# Mutating a minibinder against DNA polymerase III subunit chi

The target is DNA polymerase III subunit chi from Alphaproteobacteria.

Target sequence: MTEILFYHCERARPEAVLPVLLERSLARDWRAVVRLPDEAAVRYWDDALWTYADDSFLPHGAGPPAADQPIWLTADETLPPGRQILFSLVAEGVEKGGEGLERIVLLFDEDGAAAARDAWRAVKASGQAATYWRQDPEGRWQKAG

Starting binder: GEKRKYVALELNGFKQVLPEEMAELLAERLLKLAEENPGIEVEVLEEPERPYEIYGVELAYEIKVTAPKSKIKLVKDVVREVEREVEEASQ

This is the structural model for those sequences.
Amino acid sequence: MTEILFYHCERARPEAVLPVLLERSLARDWRAVVRLPDEAAVRYWDDALWTYADDSFLPHGAGPPAADQPIWLTADETLPPGRQILFSLVAEGVEKGGEGLERIVLLFDEDGAAAARDAWRAVKASGQAATYWRQDPEGRWQKAG
Amino acid sequence: GEKRKYVALELNGFKQVLPEEMAELLAERLLKLAEENPGIEVEVLEEPERPYEIYGVELAYEIKVTAPKSKIKLVKDVVREVEREVEEASQ
């Protein structure tokens, strides 16, 4: 059963959060897909994952070969197979899930909070369980609902 | 022709798959980077008959890079520049 987690980025922006979560996913041998709203966002995040820390390397891709990257960035509604985790920056459609996923994480900030609330309702209406997560003052993720 | 071949870049043990079109230029520039930068080591392995272990892809090259933390950006800059040049050449 897929876990659906709502990560409210209040203290840190998604640009500071997503790379860390991706590093943790790769450390457990999970292949990840990142769902983004459009191709401009794909180009933005491709660059962000190259540059978020000078002394890091986070293998990722947005072009061919699409399905073989350990981290795949996409604006397509169709997700590549063989992924354990989806990081979505798109609230719409989170309840639709994906075949074979262990975990779905919706990352959102205050600008995206209204869309995240709509996604929460859609997940509940679909009969799926979701959890809500916020950062404490030390930046640690804590379950809040 | 219809065979898809790739290059695997390994930087300090982390592997990324890149298009075959990058293979020769990337290998050339990373080898040059290593000559100019103490602590960067580059090994180019031609392994056309072995699949990439994690993803099952056919490799034209495997390029293994070891770099100190202070020089990881130099390696990444080369990869990004080669990617842009290959993309521009395909237009």

However plausible they look, the structures and binding effects below were all computed, not measured.

1. Carrying Q16M/K76L, the binder was predicted to be weaker than the running best, at this point the starting design. Its Gln16, on the second strand, had hydrogen-bonded to the backbone of target His60, and its Lys76, on the second helix, to the backbone of target Trp50, Ala53 and Ser56. Both replacements still lay against the target's Trp50 and Phe57, but neither side chain can donate a hydrogen bond, which may explain the loss.

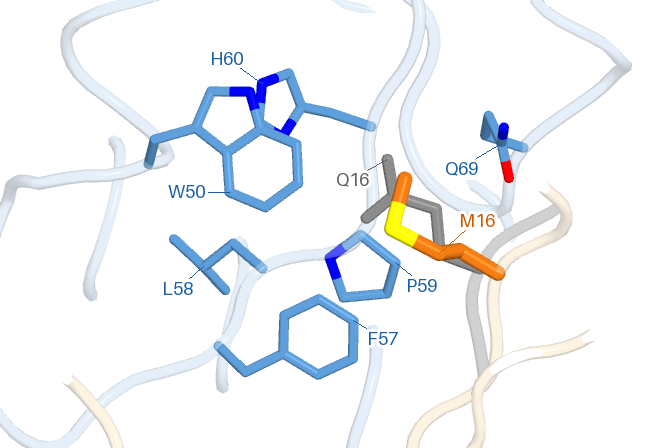
Q16M near target Trp50, Phe57, Pro59 and His60, with the old side chain gray, the new one orange and target residues blue. Only one of the repeated predictions is pictured each time, with dashes for its possible hydrogen bonds; a bond that most other predictions lack is treated as absent in the text.

2. In the K69V/K76R variant, predicted binding was far weaker than in the running best, and no reliable pose emerged. Valine could not keep the salt bridge from the binder's loop residue Lys69 to target Asp55. Arginine kept the charge at 76, but its broad, flat tip may not fit where lysine's compact one did.

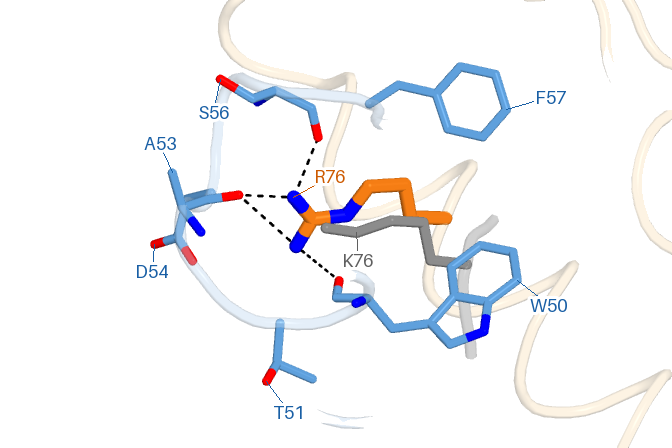
K76R beside target Trp50, Ala53 and Ser56.

3. It seemed from the modelling that Y6W/K73D/E83Y left affinity far lower, with no dependable complex. On the binder, Tyr6 had rested on target Pro65, Lys73 had made a backbone-to-backbone hydrogen bond with target Asp54, and Glu83 had grazed target Trp50. Aspartate retains that backbone, but might be repelled by Asp54.

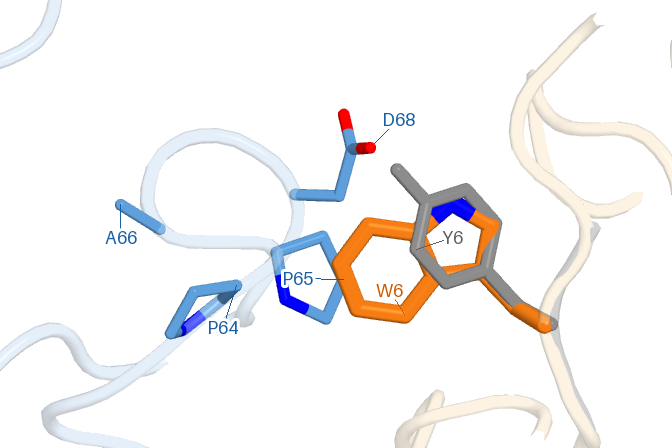
Y6W near target Pro64, Pro65 and Ala66.

4. Once F14N/P19L was introduced, the predicted interaction stayed about the same, and the running best was kept. Asparagine touched target Phe57 and Pro59 as the binder's Phe14 had, suggesting that an aromatic ring was dispensable there. Binder position 19 made no lasting contact either way.

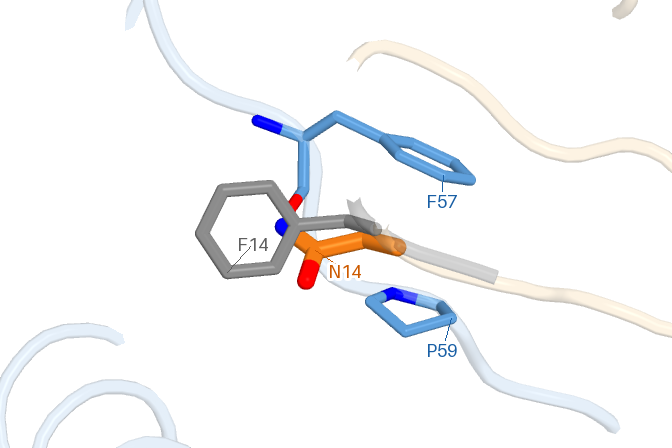
F14N against target Phe57 and Pro59.

5. Carrying F14L/Q16R, the binder was predicted to be far weaker and could not be placed with confidence. Since position 14 had tolerated asparagine, suspicion fell on 16. Arginine may be too long for glutamine's place among target Trp50, Phe57 and Pro59.

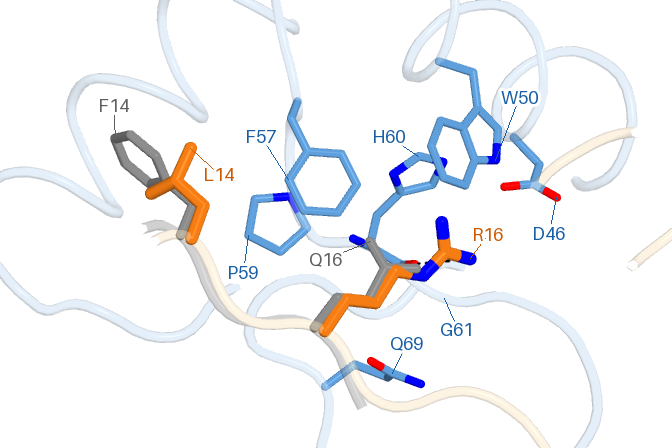
Q16R and F14L near target Trp50, Phe57, Pro59 and His60.

6. In the K76N/E83N variant, computed binding was far weaker, without a trustworthy pose. The binder's Glu83 had been marginal to the interface, so losing Lys76 was the likelier cause. Asparagine can donate hydrogen bonds, but is uncharged and probably too short to reach the same target carbonyls.

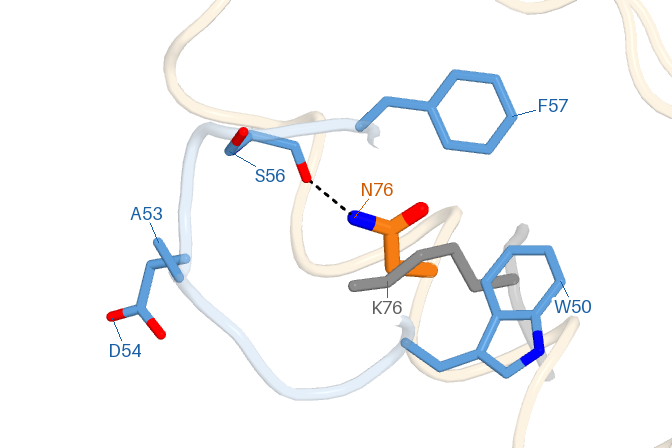
K76N near target Trp50, Ala53 and Ser56.

7. The prediction was that L9I/Q16A left affinity far lower, and the binder's position became uncertain. Its Leu9, on the first strand, had only brushed target Phe57. Alanine at 16 removed both the amide that bonded to target His60 and most of the side chain that lay on target Trp50, plausibly the greater cost.

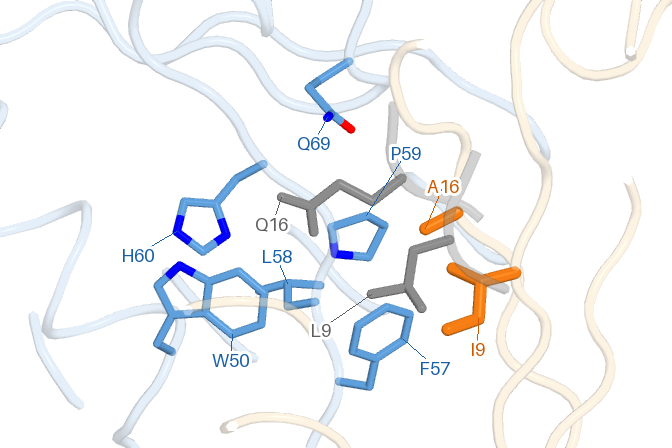
Q16A and L9I near target Trp50, Phe57 and His60.

8. Once K15N/R80L was introduced, the modelled interaction weakened sharply, leaving no convincing pose. The binder's Lys15 had hardly met the target, whereas its Arg80, on the second helix, had lain against target Trp50 and formed a salt bridge with target Asp47. Leucine offers a nonpolar surface but no charge to pair with the aspartate.

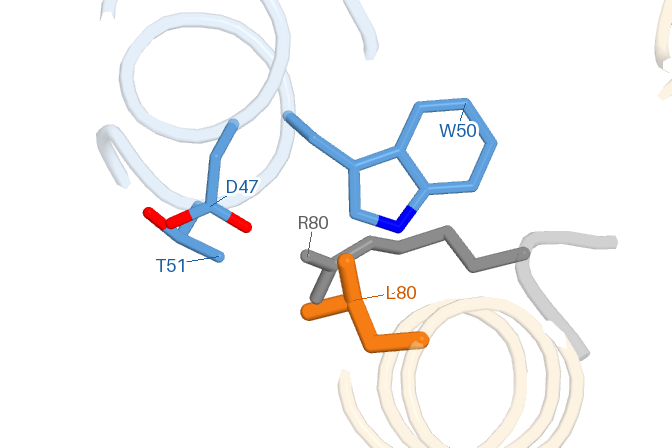
R80L near target Asp47, Trp50 and Thr51.

9. Carrying L11M/I72V, the binder was expected to be weaker than the running best. Its residue 11 still touched target Phe57, and residue 72 still touched target Asp55. Its Leu9 even settled onto Phe57, and its Lys76 gained a hydrogen bond to target Ser56. The contacts did not explain the decline.

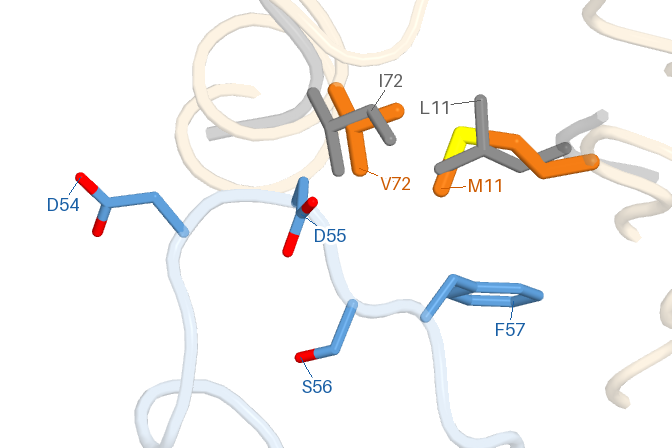
I72V and L11M near target Asp55 and Phe57.

10. In the Y55E/V57Q variant, predicted binding was stronger, making it the new running best. In a binder loop, Tyr55 had leaned on target Asp68 and Pro70, and Val57 on Asp68. Neither replacement held a steady contact, while the binder's Val17 gained packing against target Gln69. Perhaps releasing the loop let the neighboring strand sit better, though the two mutations' effects could not be separated.

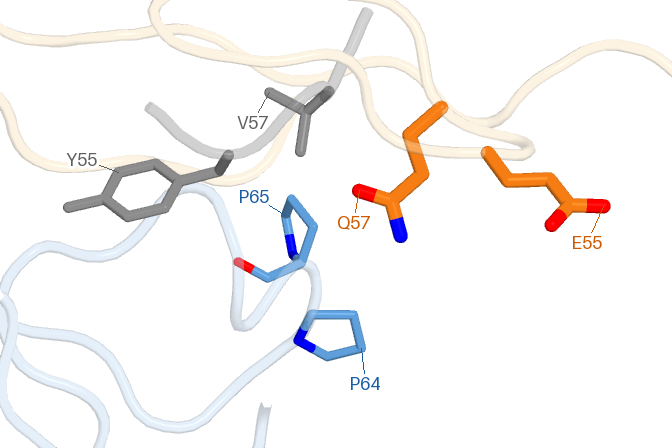
Y55E and V57Q with target Pro64 and Pro65.

11. According to the model, K15Q/Q16G left affinity lower than in the new running best. Binder position 15 remained peripheral. Glycine at 16 gave up the hydrogen bond to target His60 and the packing on target Trp50 and Phe57, and the binder's Tyr6 lost touch with target Pro65. Glutamine again looked useful, though why this mutant suffered less than the one with alanine was unclear.

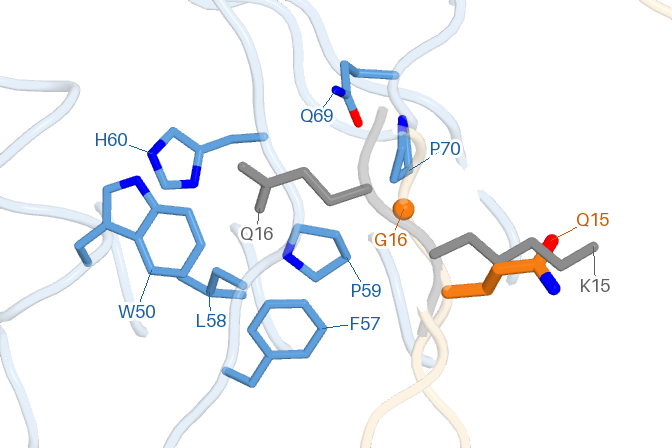
Q16G and K15Q near target Trp50, Pro59, His60 and Pro70.

12. Once K73Y/R80Q was introduced, the computed interaction became far weaker, with no credible placement of the binder. Tyrosine put a bulky ring where its Lys73 had met target Asp54, and neutral glutamine could not replace Arg80's salt bridge to target Asp47. Removing positive charge opposite these acids was a plausible cause.

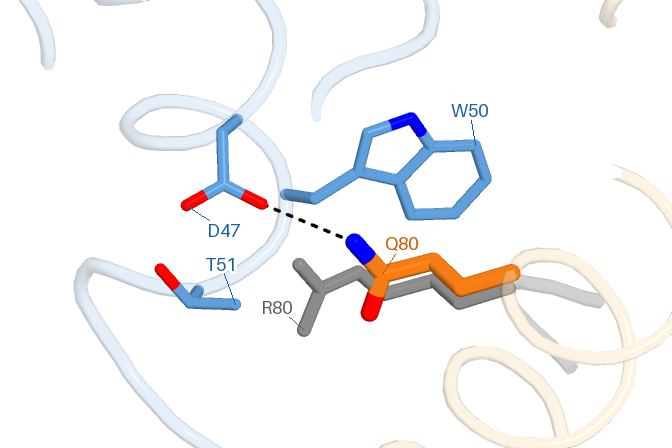
R80Q beside target Asp47 and Trp50.

13. Carrying Y6F/K76E, the binder was predicted to be far weaker, and its pose was unresolved. Phenylalanine preserved the ring that had rested on target Pro65. Glutamate was the more drastic change, offering negative charge to target backbone oxygens that had accepted hydrogen bonds from the binder's Lys76.

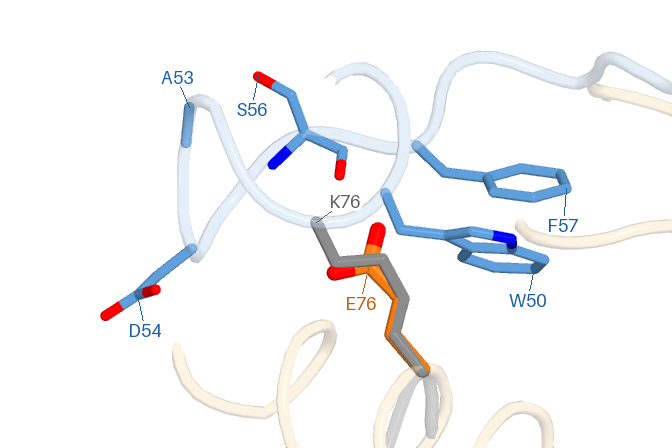
K76E near target Trp50, Ala53 and Ser56.

14. In the I54Y/K69E/R80W variant, modelled binding was far weaker and yielded no reliable complex. The binder's loop residue Ile54 had made no steady contact. The other mutations removed the partners of target Asp55 and Asp47, putting a like charge near the first and a large neutral ring near the second. Either could have hurt.

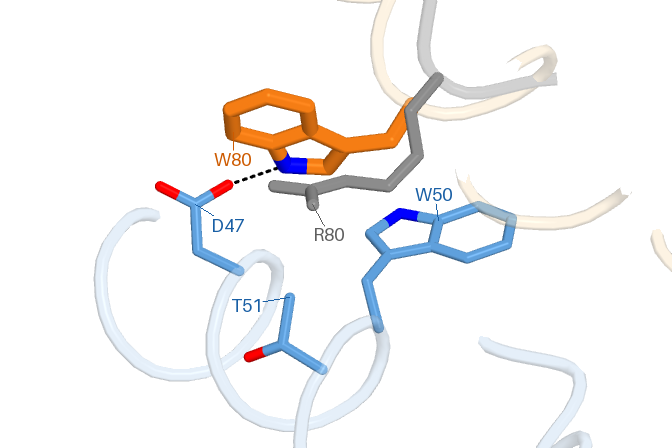
R80W near target Asp47, Trp50 and Thr51.

15. It would seem that Q16R/I54K left predicted affinity far lower, again without a settled pose. Binder residue 54 had not been holding the target, while Gln16 had been nestled against target Trp50, Phe57, Pro59 and His60. A second large loss with arginine there strengthened the case for a poor fit.

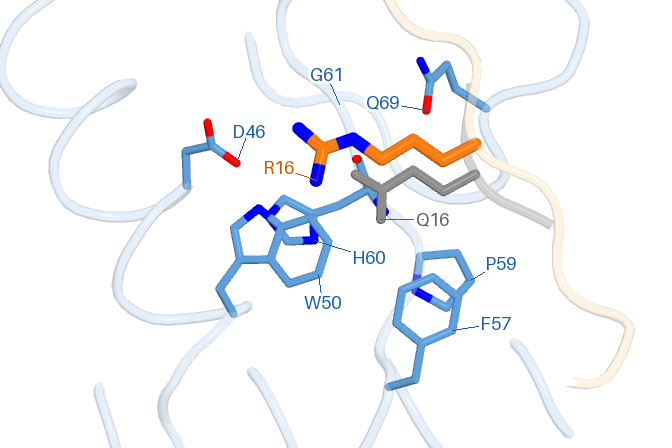
Q16R among target Trp50, Phe57, Pro59 and His60.

16. Once V17F/Y52S/I54V was introduced, the predicted interaction strengthened, and this mutant became the running best. On the binder's second strand, Phe17 kept valine's backbone hydrogen bond to target Gln69 and its contacts with target Asp68 and Gln69, and also reached target Pro65. In the binder's loop, Ser52 let go of Asp68 while Val54 took up contact with it. Aromatic rings sit well on prolines, so Phe17 may have helped, but it was not tested alone.

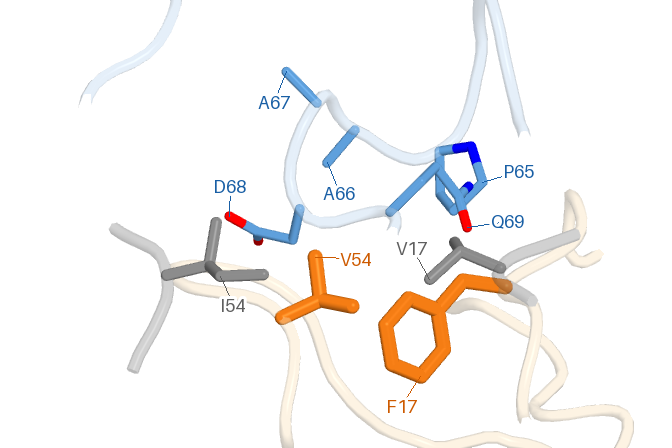
V17F and I54V near target Pro65, Asp68 and Gln69.

17. Carrying Q16R/E55R, the binder was computed to be far weaker than the running best, with no well-defined pose. Its Glu55 had by now formed a hydrogen bond through its backbone to target Asp68, which arginine could in principle keep. The likelier problem was replacing Gln16 and disturbing its bond to target His60, since Q16R had accompanied large losses with other partners too.

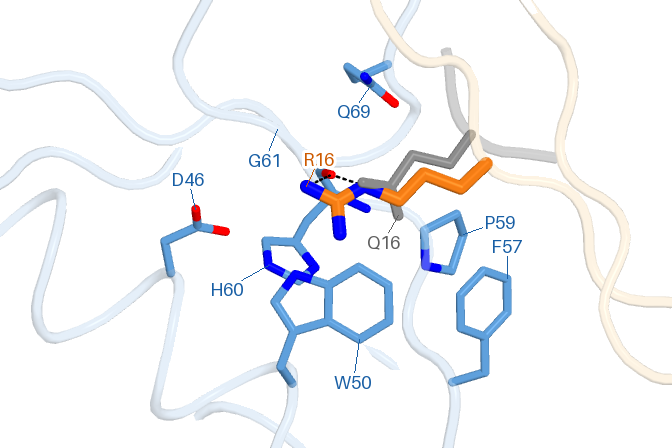
Q16R near target Trp50, Pro59 and His60.

18. In the F14R/K69G variant, predicted binding was stronger, and it took over as the running best. The binder's Arg14 kept phenylalanine's contacts with target Phe57 and Pro59, and added packing on target Leu26, a hydrogen bond to the Phe57 backbone and a salt bridge to target Glu23. The binder's Lys69 had still touched target Asp55, though no longer through a salt bridge, and glycine only skimmed it. Binder Lys76 also gained a hydrogen bond to target Ser56. Arginine's long stem and charged tip offered the likeliest explanation, although glycine's share was unknown.

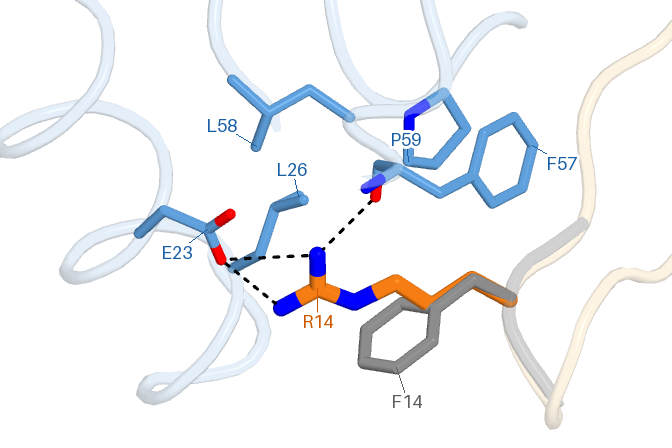
F14R near target Glu23, Leu26, Phe57 and Pro59.

That last mutant was the best overall. It combined Y55E/V57Q, V17F/Y52S/I54V and F14R/K69G, had a confidently modelled interface, and was predicted to bind far better than the starting design.

Final binder: GEKRKYVALELNGRKQFLPEEMAELLAERLLKLAEENPGIEVEVLEEPERPSEVEGQELAYEIKVTAPGSKIKLVKDVVREVEREVEEASQ

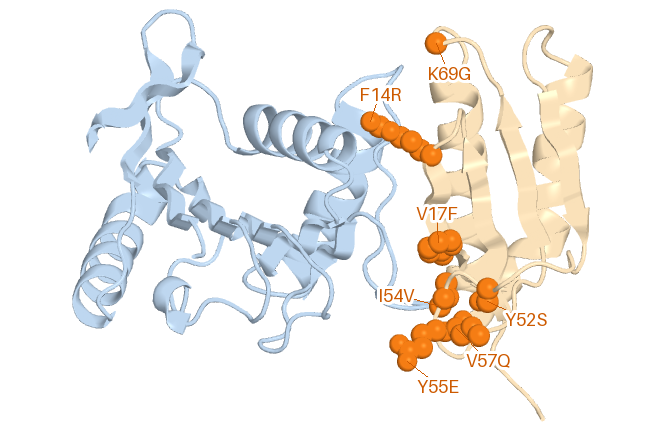
The final complex, with the target pale blue, the binder pale orange and side chains that differ from the start as orange spheres.

The predictions favor a binder that covers the target's Trp50, Phe57 and Pro59 while supplying hydrogen bonds to the nearby backbone. Gln16 and Lys76 did both jobs, and Arg80 joined contact with Trp50 to a salt bridge with target Asp47. Every mutant that altered one of these three fared worse, although always alongside other changes. Binder Leu11, Ile72 and Val79 supplied nonpolar packing, and Lys73 met target Asp54 backbone to backbone.

Toward the edges, the predictions favor arginine at binder position 14, within reach of target Glu23, and aromatic rings at 6 and 17 against target Pro65. They also favor small or polar residues in place of the binder's loop tyrosines. In the final model, that loop held target Asp68 through Val54 and the Glu55 backbone, and target Pro65 through Gln57, while lysine at binder position 69 was not needed. The changes to avoid are arginine, methionine or a tiny residue at 16, replacing Lys76 even with arginine, and removing the positive charge at 73 or 80.